Fitting a nanobody to a LamB/YcsF family protein

A binder that covers polar groups must make up for the water it displaces. That was the problem at this site on a LamB/YcsF family protein from Sporidiobolaceae, where exposed backbone and charged side chains lay among small nonpolar patches.

Target sequence: MPLDASLNCDAGESFAQYTIGDDENLFPLVSLVNAACGFHGSDFDVMAKTVALARQHGVACGAHPSLPDQQGFGRRVMHLPPDSYRNCLLYQVAALVGFLKVEGLPLSHIKPHGQAYVMAARDLDLAQQIAKVAKLYGVPVLGLPGTAHQRPASSKAPSSSPNGPYVDVLYSDEGNLLAPRSAALRDPVTPDDVYKRARRLIETGTWTSKSGEKELSFPEGTTKVSICVHGDFPGAVDVAGAVRRAIDDVKKGVVQAA

Starting nanobody: EVQLLESGGGEVQPGGSLRLSCAASGFTLSKYTMSWYRQAPGKQREWVSTINPDGDTAYAESVKGRFTISRDNAKNTLYLQMSSLRAEDTAVYYCAKSGLERDGGIWHKYIYWGQGTLVTVKP

The nanobody met the site with framework residues and all three binding loops, CDR1 to CDR3. Numbering here runs sequentially along each chain and follows no antibody scheme. All structures and binding effects were computed, and only experiments could confirm them. Each variant was made from, and compared with, the best design so far, called the incumbent.

1. The first variant put tyrosine in place of Lys109 in CDR3. The lysine hydrogen-bonded to the backbone of target Phe27, Pro28, Val30 and Ser31, and lay against Gly58 and Val59. Predicted affinity fell sharply, and the starting design remained the incumbent. No reliable binding pose emerged. A rigid ring with one hydroxyl probably could not replace a flexible, charged group serving several carbonyls at once.

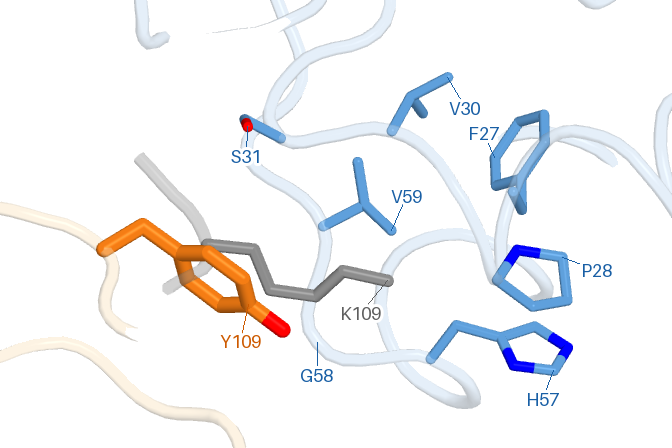
Tyrosine (orange) in place of Lys109 (gray), overlaid on the earlier pose, with target residues including Phe27, Pro28, Val30 and Ser31 in blue. Throughout, dashed lines are the polar contacts of just the one model drawn; the text follows the consensus of the predictions, so the two can differ.

2. In CDR1, valine went in place of Thr33, which rested against target His57. Predicted binding was improved, and this variant became the incumbent. Valine kept the same contact. Exchanging a hydroxyl for a methyl preserved the shape and may have made the side chain cheaper to bury beside the histidine ring.

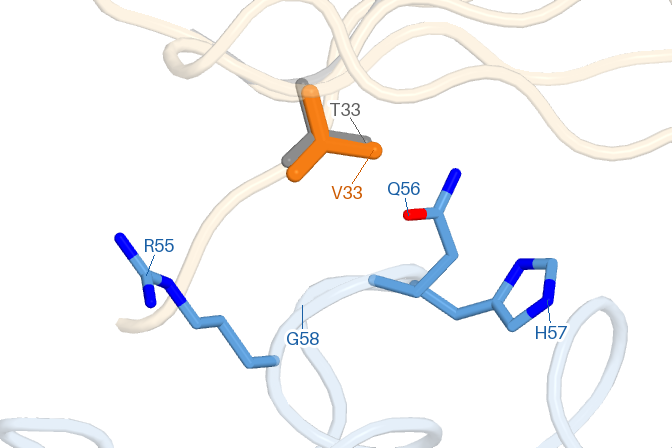
Valine in place of Thr33, with target Arg55, Gln56, His57 and Gly58.

3. Arginine was tried in place of Lys109, whose hydrogen bonds still went to the backbone of target Phe27, Pro28, Val30 and Ser31. The substitution was predicted to be advantageous and was carried forward with Val33. Arginine retained those bonds, added one to the backbone of target His57 and pressed against Pro28. Its broad guanidinium group likely reached more carbonyls while preserving the positive charge.

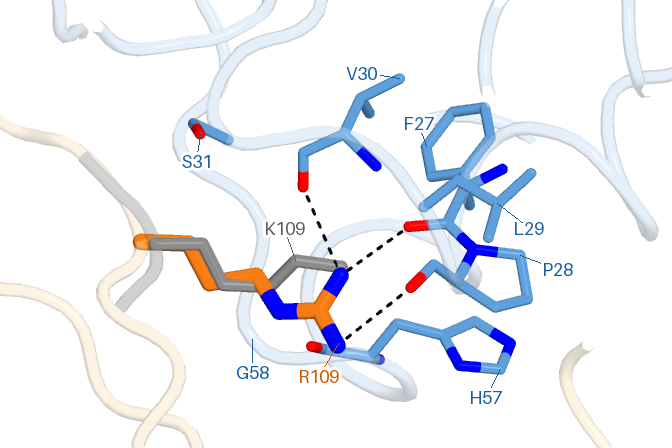
Arginine in place of Lys109, with target Phe27 through Ser31, His57 and Gly58.

4. This variant had histidine in place of Thr50, a CDR2 residue touching target His57. Predicted binding was greatly reduced, so threonine stayed. The histidine hydrogen-bonded to target His57 and the Gln56 backbone, but binder Asn52 and Asp56 lost their hydrogen bonds to Gln56, and Ala58 lost its contact there. The larger ring seemed to gain its bonds at its neighbors' expense.

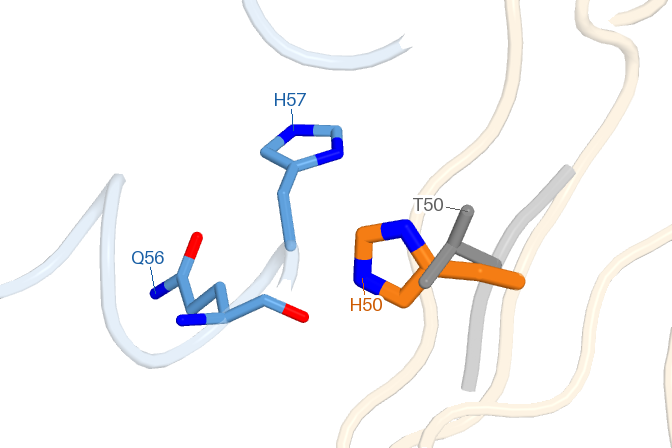
Histidine in place of Thr50, with target Gln56 and His57.

5. Alanine was put in place of Arg109, which bridged the target backbone around Pro28 and His57. The change was predicted to be severely damaging and was dropped. Alanine held on only to target Ser31, through packing and a backbone hydrogen bond, and binder Ile106 lost contact with target His109. This suggested that the long side chain supplied much of the position's value.

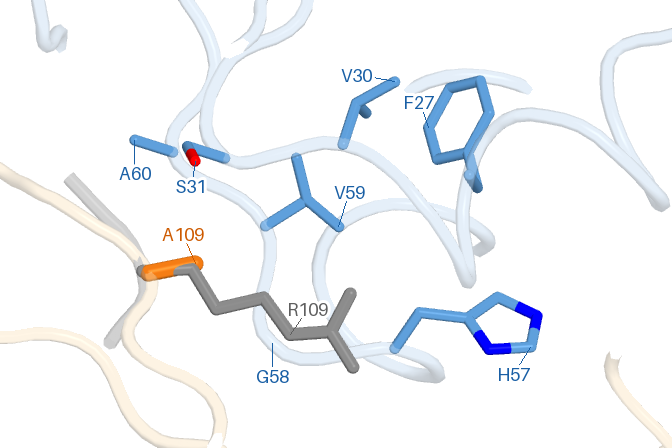
Alanine in place of Arg109, with target Phe27, Val30, Ser31 and His57 through Ala60.

6. Next came glutamine in place of Asp54, the CDR2 residue that formed a salt bridge with target Arg55. Predicted binding was essentially unchanged, and the incumbent stood. Glutamine only grazed Arg55, while a few contacts appeared elsewhere, including a hydrogen bond from binder Thr50 to target His57. Either the salt bridge was worth little or those gains offset its loss.

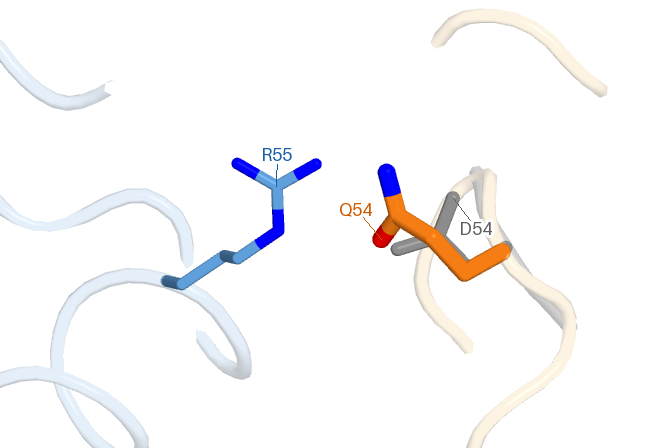
Glutamine in place of Asp54, with target Arg55.

7. In CDR3, arginine went in place of Gly105, which lightly brushed target Pro140. The substitution was predicted to be tolerated, with no gain to carry forward. Arginine merely skimmed target Pro140, Pro158 and Ser159, and binder Thr50 again gained a hydrogen bond to target His57. The new side chain probably remained mostly in water.

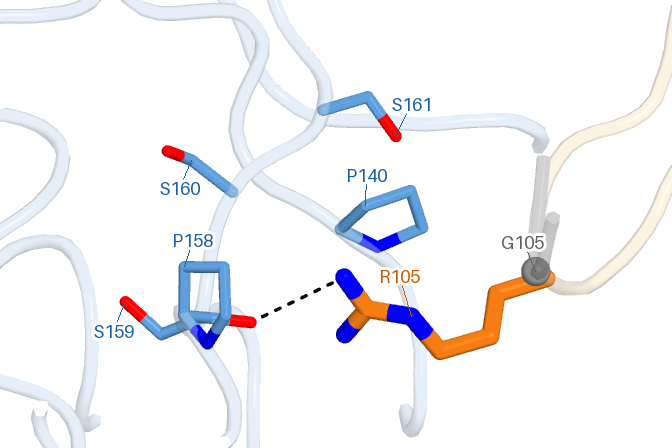
Arginine in place of Gly105, with target Pro140 and Pro158 through Ser161.

8. Glutamine was tried in place of Ser98, a CDR3 residue in marginal contact with target His57. Predicted affinity fell steeply, and serine was retained. Glutamine made only glancing contact with target Pro28 and His57, while binder Arg109 lost its backbone hydrogen bond to target Ser31. The extra bulk may have pushed the loop out of position.

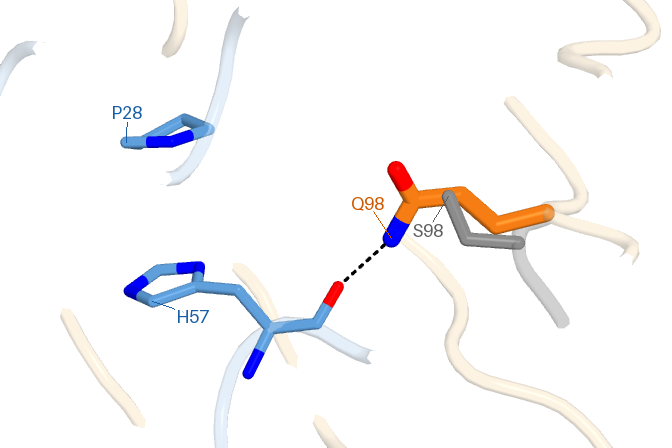
Glutamine in place of Ser98, with target Pro28 and His57.

9. This variant carried glutamine in place of His108 in CDR3. The histidine had hydrogen-bonded to target Ser6 in the starting design, but in the incumbent it only leaned on Leu32. The substitution was predicted to boost binding and joined Val33 and Arg109 in a new incumbent. Glutamine made both contacts, perhaps because its flexible amide could reach the serine hydroxyl more easily than a ring could.

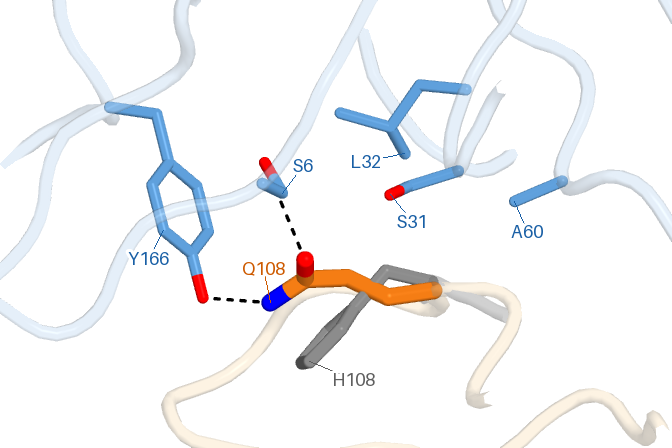
Glutamine in place of His108, with target Ser6, Ser31, Leu32, Ala60 and Tyr166.

10. Asparagine went in place of Asp54, the salt-bridge partner of target Arg55. Predicted binding was about the same, so aspartate stayed. The similarly sized but neutral amide scarcely reached Arg55. With no compensating contacts this time, the result implied that the salt bridge contributed little overall.

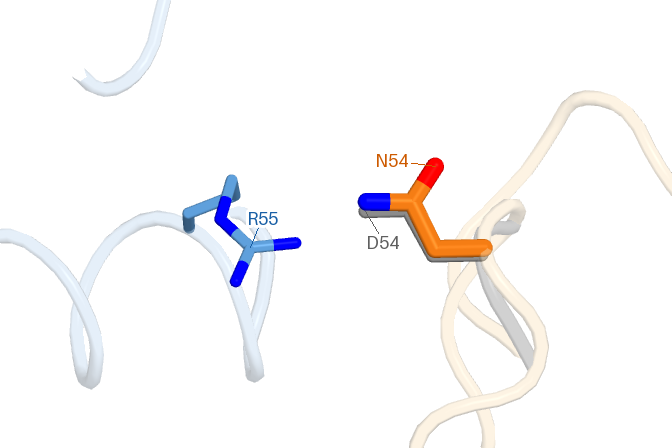
Asparagine in place of Asp54, with target Arg55.

11. Valine was put in place of Gly105, which sat just within reach of target Pro140. It was predicted to diminish binding greatly and was discarded. Valine found no lasting target contact. Binder Leu100 came away from target Gly58 and Val59, and binder Gln44 lost its hydrogen bond to target Arg245. Since arginine had been tolerated here, the likely trouble was valine's branching next to the backbone, which restricts a loop's shape.

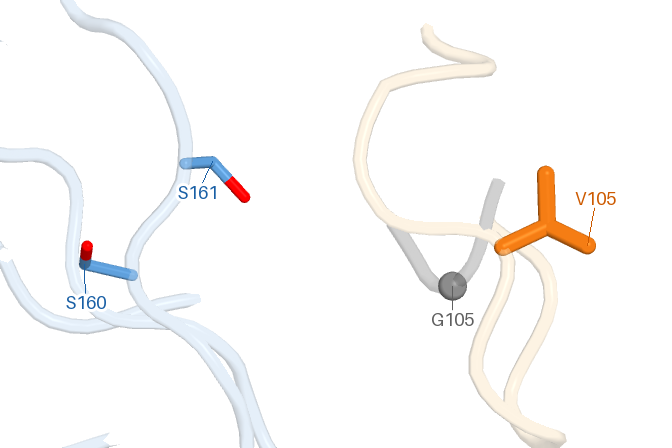
Valine in place of Gly105, with target Ser160 and Ser161.

12. In CDR2, serine went in place of Ala58, which lay against target Gln56. The change was predicted to be tolerated but did not displace the incumbent. Serine kept the contact and added a hydrogen bond to Gln56, and binder Thr50 gained one to target His57. These bonds may only have repaid the cost of shedding water.

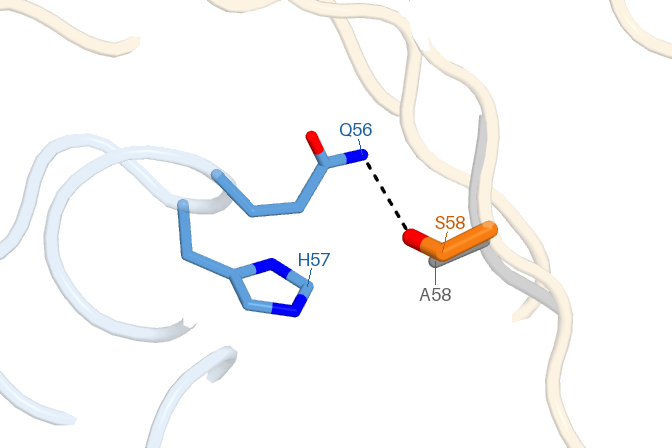
Serine in place of Ala58, with target Gln56 and His57.

13. Phenylalanine was tried in place of Gly104, a CDR3 residue in faint contact with target Lys224. Predicted binding was reduced, and glycine stayed. The ring settled against target Ser160 and Lys224, but binder Ile111 lost contact with target Arg244. Accommodating it possibly shifted the loop at a cost greater than the new packing returned.

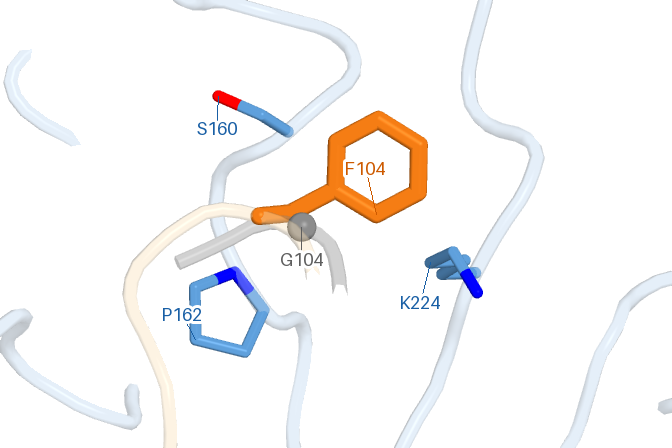
Phenylalanine in place of Gly104, with target Ser160, Pro162 and Lys224.

14. Methionine went in place of Arg109, which bonded to the backbone of target Phe27, Pro28, Val30, Ser31 and His57. Predicted affinity fell heavily, leaving the incumbent intact. The complex could not be modelled with confidence. Methionine is long and flexible, but its side chain has neither charge nor hydrogen-bond donors, so reach alone was apparently insufficient.

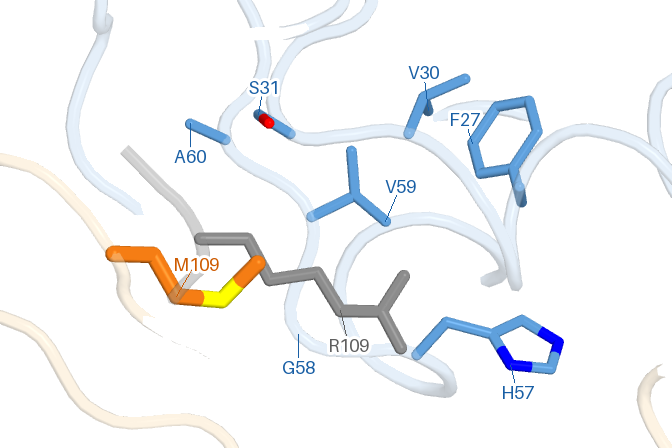
Methionine in place of Arg109, overlaid on the earlier pose, with target Phe27, Val30, Ser31 and His57 through Ala60.

15. Glutamate was put in place of Gln108, which hydrogen-bonded to target Ser6 and touched Leu32. The substitution was predicted to be highly damaging and was not kept. There was no dependable pose to inspect. Because the two side chains are nearly identical in shape, the likely causes were burial of a negative charge, loss of the amide donor, or both.

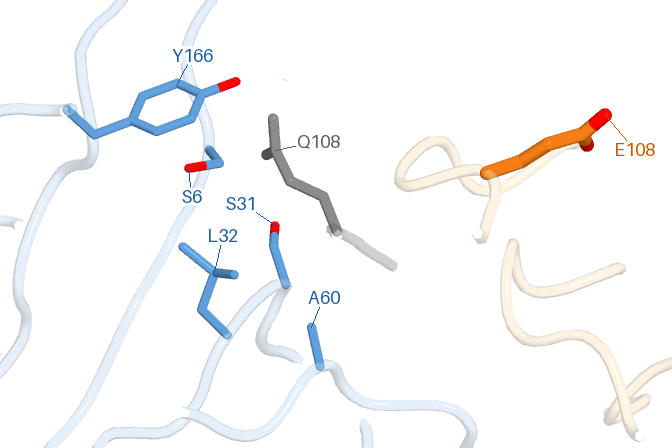
Glutamate in place of Gln108, overlaid on the earlier pose, with target Ser6, Ser31, Leu32, Ala60 and Tyr166.

The best design overall had valine in place of Thr33, glutamine in place of His108 and arginine in place of Lys109. Its predicted binding was greatly improved over the start, and its interface was modelled with confidence.

Final nanobody: EVQLLESGGGEVQPGGSLRLSCAASGFTLSKYVMSWYRQAPGKQREWVSTINPDGDTAYAESVKGRFTISRDNAKNTLYLQMSSLRAEDTAVYYCAKSGLERDGGIWQRYIYWGQGTLVTVKP

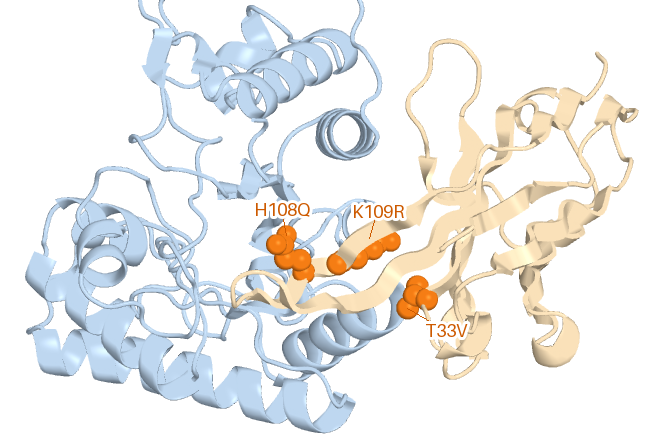
The final complex, with the target in pale blue, the binder in pale orange and the substituted side chains as orange spheres.

Above all, the predictions favored a long, positively charged hydrogen-bond donor at binder position 109, with arginine best serving the target backbone around Pro28 and His57. They also favored a neutral amide at 108, facing target Ser6 and Leu32, and a small nonpolar side chain at 33, against His57. Binder Trp47, Leu100, Ile106, Trp107 and Trp113 supplied further packing, though none was varied.

The predictions were largely indifferent to the charge at 54 and to an added hydroxyl at 58. They disfavored the uncharged replacements at 109, an acid at 108, branching near the backbone at 105, and the bulkier residues tried at 50, 98 and 104. Those three positions were best left small, since each enlargement cost a contact elsewhere in the modelled interface.